Client: What is the target?

Consultant: A GntR family transcriptional regulator from Streptosporangiaceae, possibly just one domain of it.

Client: The target sequence is: MGTPLIPRRTPLYQEIANGIIEEIRRGAIKVNRRIPSEKTLMQRYGVSKLTARHAVAFLRERGWVFTVPYRGTYVNQPEKWPEENRGS

The starting nanobody is: DVQLVESGGGLVQPGGSLRLSCAYSGSTSGIDIVDWYRQAPGKERELVAGIIFGPDNYADSTNYADSVKGRFTISRDSAKNTVYLQMNSLKPEDTAVYYCNAGDSVGDGEYEYWGQGTQVTVSS

The two are predicted to dock like this:
Amino acid sequence: MGTPLIPRRTPLYQEIANGIIEEIRRGAIKVNRRIPSEKTLMQRYGVSKLTARHAVAFLRERGWVFTVPYRGTYVNQPEKWPEENRGS
Amino acid sequence: DVQLVESGGGLVQPGGSLRLSCAYSGSTSGIDIVDWYRQAPGKERELVAGIIFGPDNYADSTNYADSVKGRFTISRDSAKNTVYLQMNSLKPEDTAVYYCNAGDSVGDGEYEYWGQGTQVTVSS
Repeated sequence: MGTPLIPRRTPLYQEIANGIIEEIRRGAIKVNRRIPSEKTLMQRYGVSKLTARHAVAFLRERGWVFTVPYRGTYVNQPEKWPEENRGS
Repeated sequence: DVQLVESGGGLVQPGGSLRLSCAYSGSTSGIDIVDWYRQAPGKERELVAGIIFGPDNYADSTNYADSVKGRFTISRDSAKNTVYLQMNSLKPEDTAVYYCNAGDSVGDGEYEYWGQGTQVTVSS
């Protein structure tokens, strides 16, 4: 039995972020609505608080979301999203 | 349960102004975001502006669709449980039914409440 070819892994924080991006792109999380909290991300993906925070920071740095102090993190207007993802 | 009632719509000439109100009542203590959407005939409902309530002594966070920036202003009066949309420099393409939509921050679940809508018509 041959060992399956394992491609280079995407970091866990980026896998989490990519999942959230997909939810945003397909409309499962609407503009101006909260993404899952860091606690929910930790529970959903079985990751540390630091990894969940890193995923959220990745989204924020690329314009997918914005954080409101004491409220949470929300999906940005599509005009703020990376250009390659502002389709249709 | 939360009830939302929009008002302030009407007929106005291009370049004119209207102020819409969204009054929310009922179990409102968890409401921390109110958005205005609009839907023109034959089109999909689109987000126009949103306001996320700041906690006590912190400013609210507002955001706008590019098509209305500089012309529309969202605000609230927490004593009246009302969110306003001030619409200036109105254009025919702003003609739509305007809906308010409120979010509830209870848990990580998404809870949405919608009003019945108020018609805005911009025509000569």

Which site are we discussing?

Consultant: The target's loop around R33 and R34, and its strands and loop from F66 to Y74. Numbering runs sequentially along each chain, without an antibody scheme. All structures and binding changes here are computational predictions, not measurements.

Client: The first candidate has P55V in the nanobody's CDR2 and S105E in CDR3.

Consultant: It is predicted to bind worse. Neither it nor the starting design has a reliable placement on the target, so contacts offer no explanation.

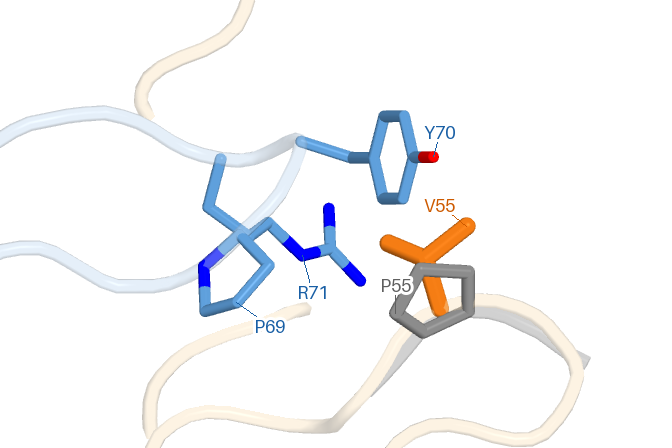
P55V near target P69, Y70 and R71, with the old side chain gray, the new one orange and target residues blue. These views use one predicted model apiece and draw its polar contacts as dashes; the text counts only contacts that most of the models share.

Client: What about I33N in CDR1 with G54K?

Consultant: Predicted binding is worse. The edits add polarity and positive charge, but the pose stays uncertain.

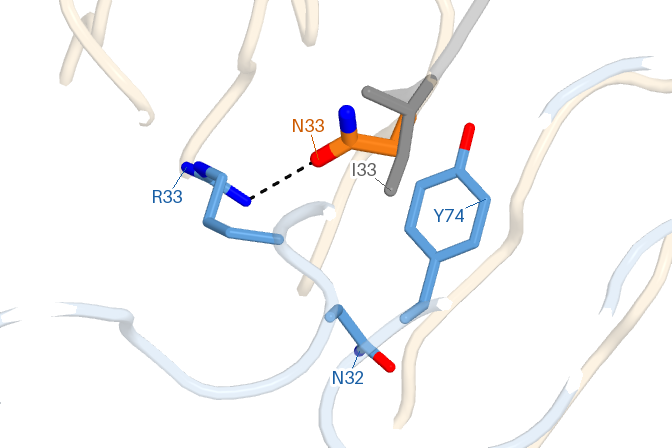
I33N near target N32, R33 and Y74.

Client: D32P and G54R?

Consultant: This pair is also predicted to bind worse. Stiffening CDR1 with proline while adding arginine to CDR2 yields no trustworthy interface.

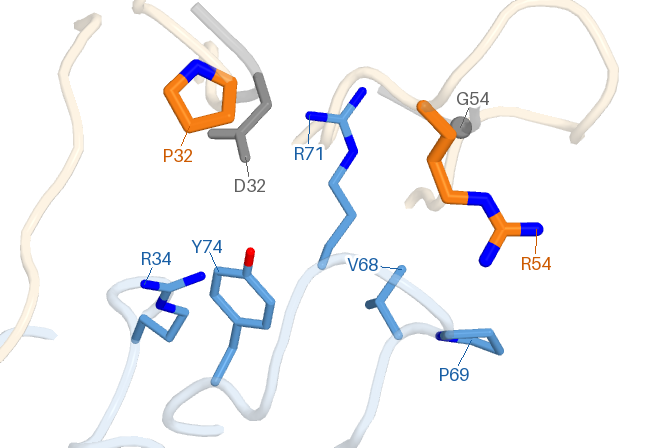
D32P and G54R near target R34, V68, P69, R71 and Y74.

Client: Y58S with D108W?

Consultant: Worse, by prediction. CDR2 loses an aromatic ring and CDR3 trades an acid for one, with no dependable contacts to interpret.

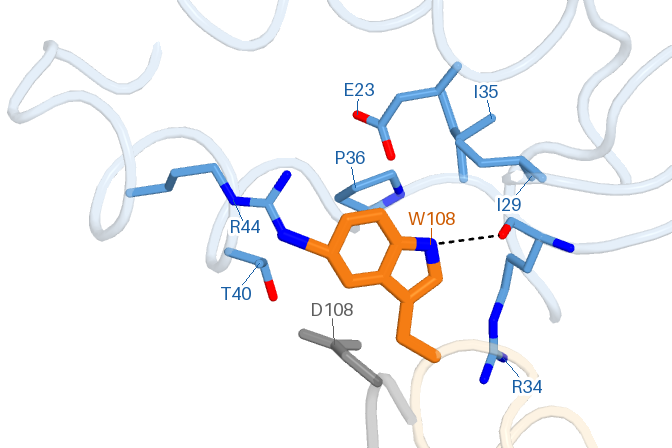
D108W near target R34, T40 and R44.

Client: N101I and E112Y, both in CDR3?

Consultant: The model expects worse binding. A polar and an acidic side chain become more hydrophobic, and placement remains unresolved.

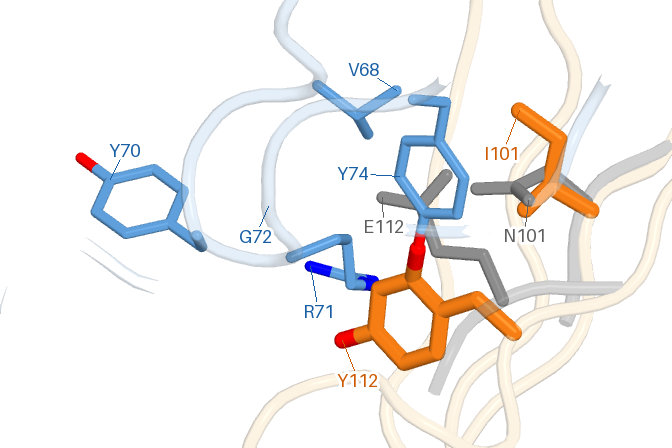
N101I and E112Y near target Y70, R71 and Y74, with the old binder laid onto the new pose.

Client: I33W and D35L in CDR1?

Consultant: That candidate is predicted to bind worse. Added bulk and one less acid leave the pose in doubt.

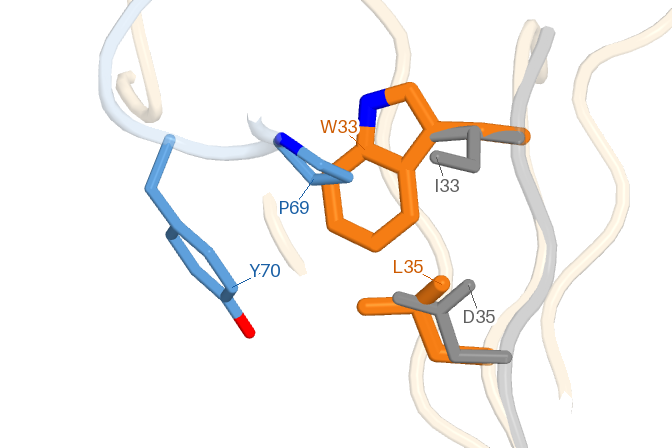
I33W and D35L near target P69 and Y70, with the old binder superposed on the new pose.

Client: G54Y with P55F?

Consultant: Binding is predicted to worsen. Adjacent aromatics in CDR2 produce no convincing pose, so the starting design remains the current lead.

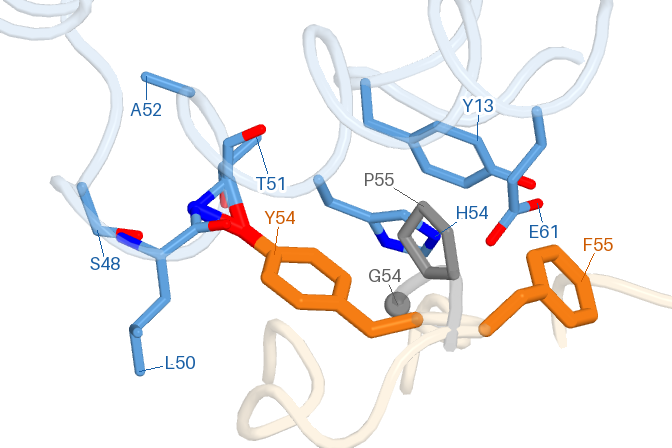
G54Y and P55F near target Y13, L50 and H54, with the old binder laid onto the new pose.

Client: I33V and E112D?

Consultant: This is predicted to bind better and becomes the current lead. Both side chains shorten, and a credible pose appears. Binder V33 grazes target N32, R33 and Y74, while binder D112 forms a salt bridge with R33. The shorter acid may suit that arginine, or valine may relieve crowding; the pair doesn't separate these.

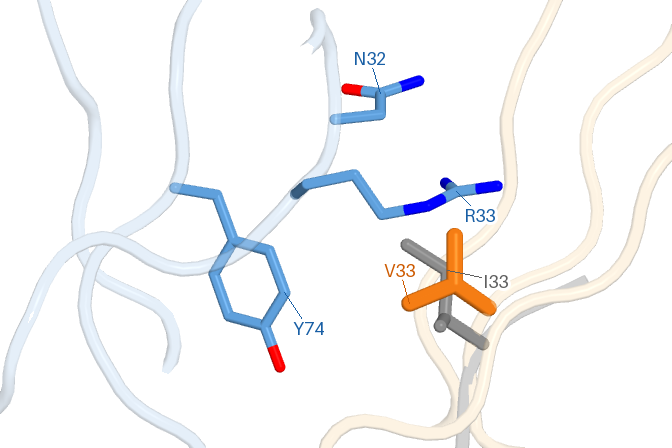
I33V near target N32, R33 and Y74.

Client: D35Y and F53W on that design?

Consultant: They are predicted to bind far worse, and the pose becomes unreliable. Binder D35 hydrogen-bonds to and rests against target N32, and pairs with R33's charge, a pairing tyrosine cannot make. Binder F53 has a backbone hydrogen bond to target R71, which a larger ring might disturb.

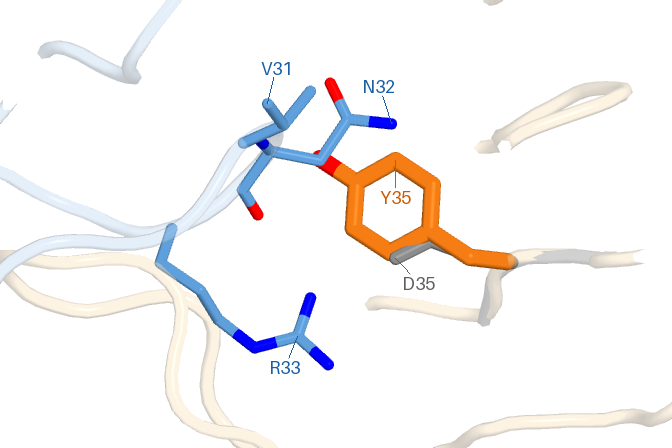
D35Y near target V31, N32 and R33, with the variant laid onto the earlier pose.

Client: D32S with N57G?

Consultant: The prediction is better binding, so both carry forward. Binder position 32 only brushes target R71 either way, and position 57 in CDR2 has no lasting contact. Binder G107 even loses a backbone hydrogen bond to target R34. The contacts don't explain the gain.

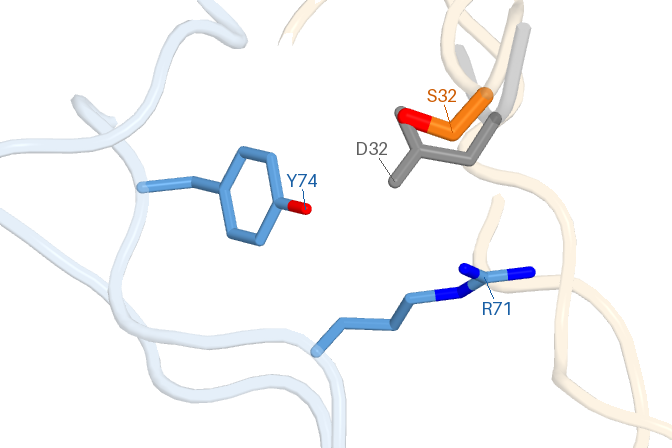
D32S near target R71 and Y74.

Client: V33I and I52V?

Consultant: Far worse binding is predicted, with no dependable pose. In the current lead, binder V33 lies against target R33, and binder I52 in CDR2 against the hydrophobic patch of F66, V68 and Y74. Valine may underfill that patch, and restoring isoleucine at 33 may crowd the interface.

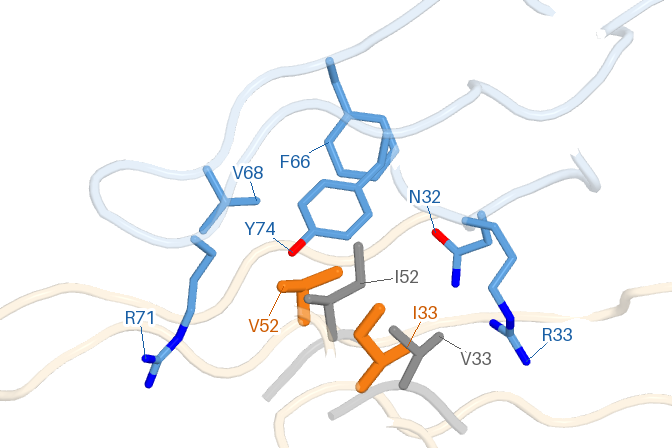
V33I and I52V near target R33, F66, V68 and Y74.

Client: I52P with F53Y?

Consultant: This too is predicted to bind far worse, and its placement is uncertain. Proline replaces the side chain covering the target's hydrophobic patch. It also constrains the backbone, possibly upsetting the neighbouring hydrogen bond to target R71.

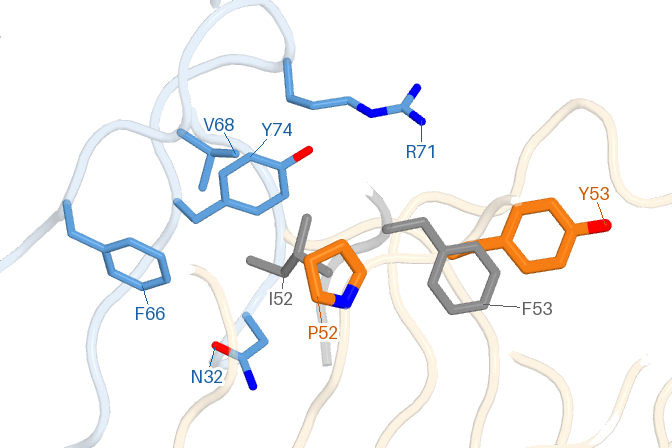
I52P and F53Y near target F66, V68, R71 and Y74, with the variant laid onto the earlier pose.

Client: P55V, G103A and G109D together?

Consultant: The trio is predicted to bind better and becomes the current lead. Valine keeps proline's contact with target R71. In CDR3, alanine's methyl turns a glancing touch on target R33 into packing, and D109 comes just within reach of target R34. Binder S32 now rests on R71, and binder Y58 on target P69. A backbone hydrogen bond to R34 returns at binder G107 and disappears at S105. Snugger packing plausibly helps. P55V also appeared in a rejected candidate, so its context may matter.

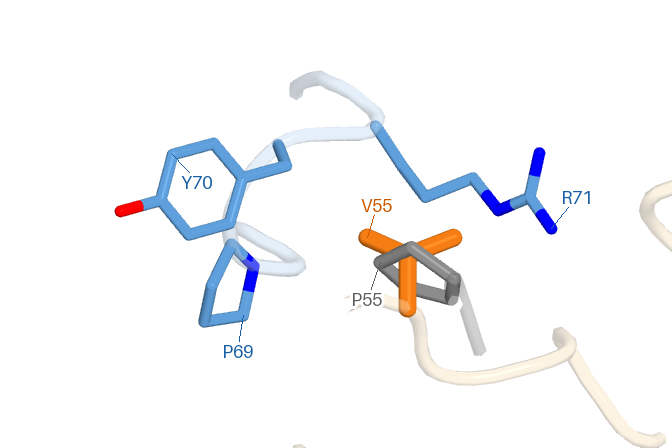
P55V near target P69, Y70 and R71.

Client: D56E and D104A?

Consultant: Predicted binding is better, and both are kept. Neither position contacts the target consistently, before or after. Binder S105 gains a hydrogen bond to target R34, so the benefit may come indirectly through loop shape.

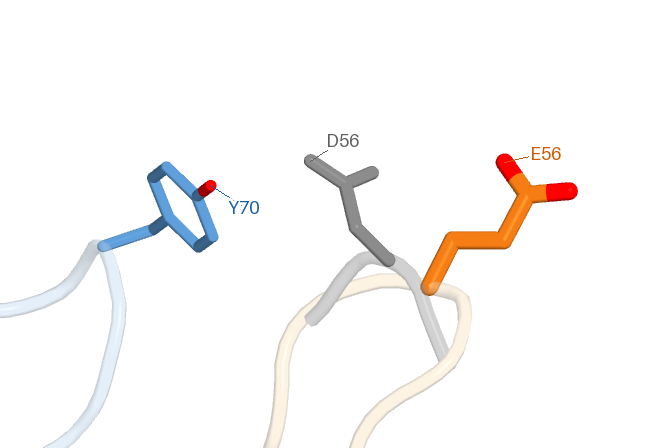
D56E near target Y70.

Client: F53I with N101G?

Consultant: That is predicted to bind worse. Isoleucine keeps the backbone bond to target R71, but glycine removes the asparagine's hydrogen bond to target R33, a plausible cost. Binder S105 also loses its bond to target R34, and in the framework, N63 replaces Y64 in bonding to target Q77.

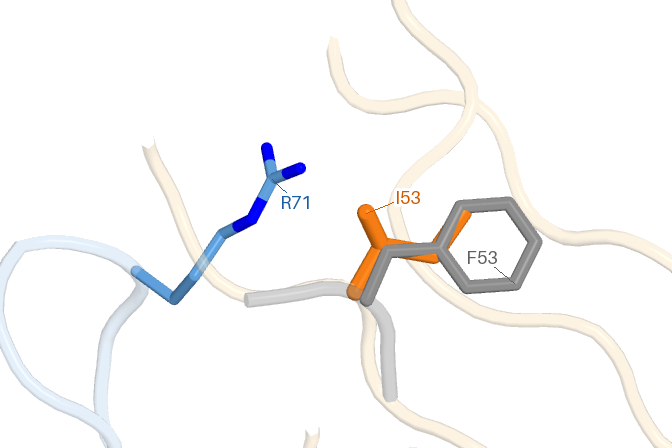
F53I near target R71.

Client: F53M and V55D?

Consultant: The model predicts far worse binding. Methionine preserves the backbone bond to target R71. Binder V55 sits against target Y70 and R71, whereas aspartate keeps only Y70, suggesting this spot prefers nonpolar surface despite the nearby arginine. Binder D108 gains a hydrogen bond to target S37, while S105 loses its bond to R34.

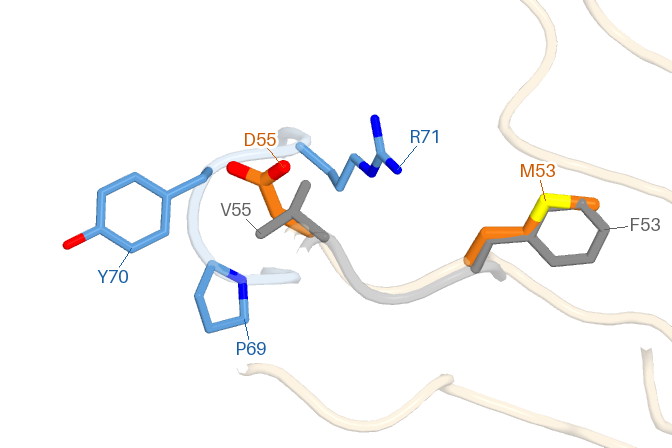
F53M and V55D near target P69, Y70 and R71.

Client: V55W, Y58L and E110D?

Consultant: This candidate is predicted to bind better and takes over as the current lead. Tryptophan offers a broad ring to target Y70 and R71, both contacted by valine before. Leucine stays on Y70 but gives up target P69. In CDR3, glutamate only skimmed target R33 and R34, while aspartate makes a salt bridge with R34. The ring and the charge pair could both contribute.

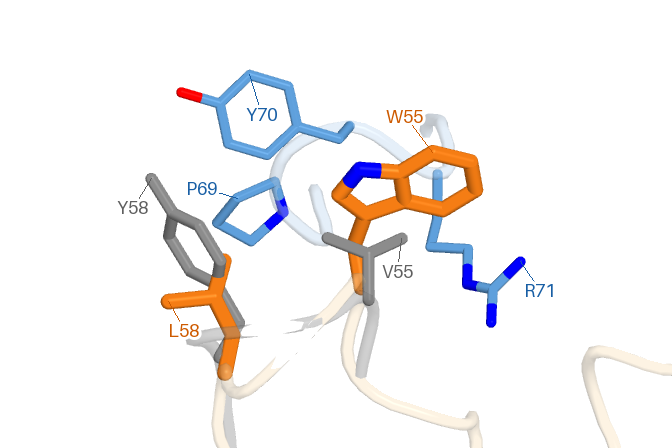
V55W and Y58L near target P69, Y70 and R71.

Client: V33T with F53R?

Consultant: Binding comes out worse in the prediction. Threonine grazes target N32, R33 and Y74 as valine does. The new arginine keeps the backbone bond but puts positive charge beside target R71, probably causing repulsion. Binder D108 also loses a hydrogen bond to target T40.

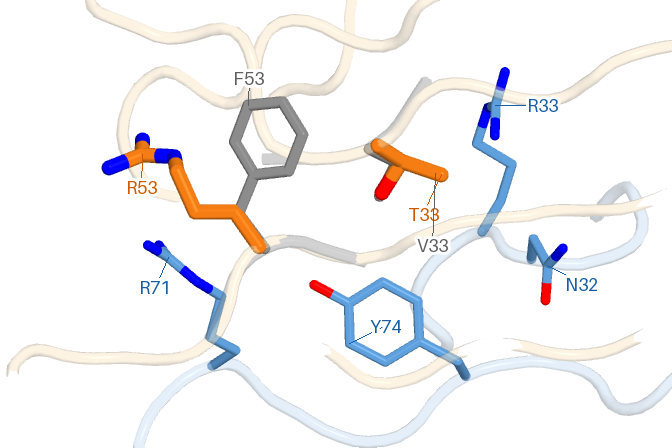
V33T and F53R near target N32, R33, R71 and Y74.

Client: S32L with F53Y?

Consultant: It is predicted to bind worse. Leucine leans on target R71 as serine does, and tyrosine keeps the backbone bond. Binder G54 adds a backbone bond to R71, but W55 loses its packing there, perhaps the greater cost. F53Y is compatible with a pose here, hinting that I52P caused the earlier loss of one.

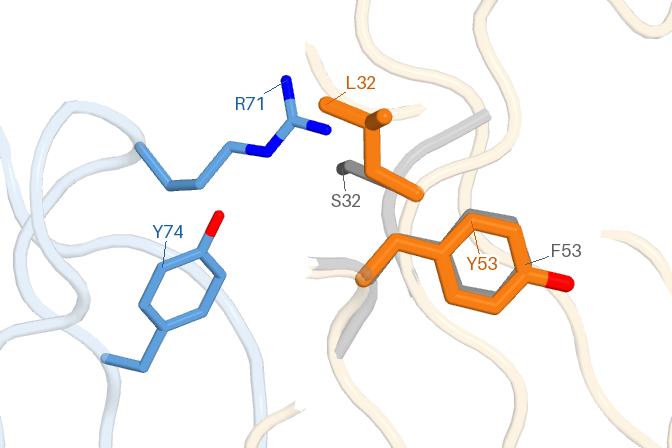
S32L and F53Y near target R71 and Y74.

Client: Which design is best overall?

Consultant: The candidate that added V55W, Y58L and E110D. It is predicted to bind far better than the start, with a confidently modelled interface. It carries D32S, I33V, P55W, D56E, N57G, Y58L, G103A, D104A, G109D, E110D and E112D.

Its sequence is: DVQLVESGGGLVQPGGSLRLSCAYSGSTSGISVVDWYRQAPGKERELVAGIIFGWEGLADSTNYADSVKGRFTISRDSAKNTVYLQMNSLKPEDTAVYYCNAAASVGDDDYDYWGQGTQVTVSS

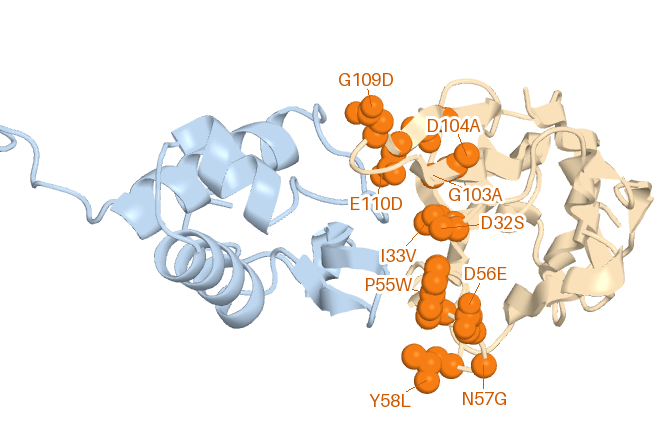
The final complex, with the target pale blue, the binder pale orange and side chains that differ from the start as orange spheres.

Client: What does this target want from a binder?

Consultant: The predictions favor short acids facing its arginines: binder D35 and D112 for target R33, and binder D110 for target R34. Binder N101 and A103 add a hydrogen bond and close packing at R33, while the CDR3 backbone at G107 and D109 holds R34. Polar groups at binder D35 and N63 meet target N32, and D108 meets target T40.

The other side favors nonpolar surface: binder I52 on target F66, V68 and Y74, W55 on Y70 and R71, and L58 on Y70. Binder F53 anchors R71 through its backbone, and small residues at binder 32 and 33 seem to fit. In the framework, L47 covers target V31 and Y64 bonds to target Q77, although D66 lies near the like charge of target E79.

Since the edits came in groups, the warnings are inferences. The predictions argue against removing binder D35 or N101, shrinking or stiffening I52, and replacing F53, as well as against an acid at 55 or positive charge beside target R71.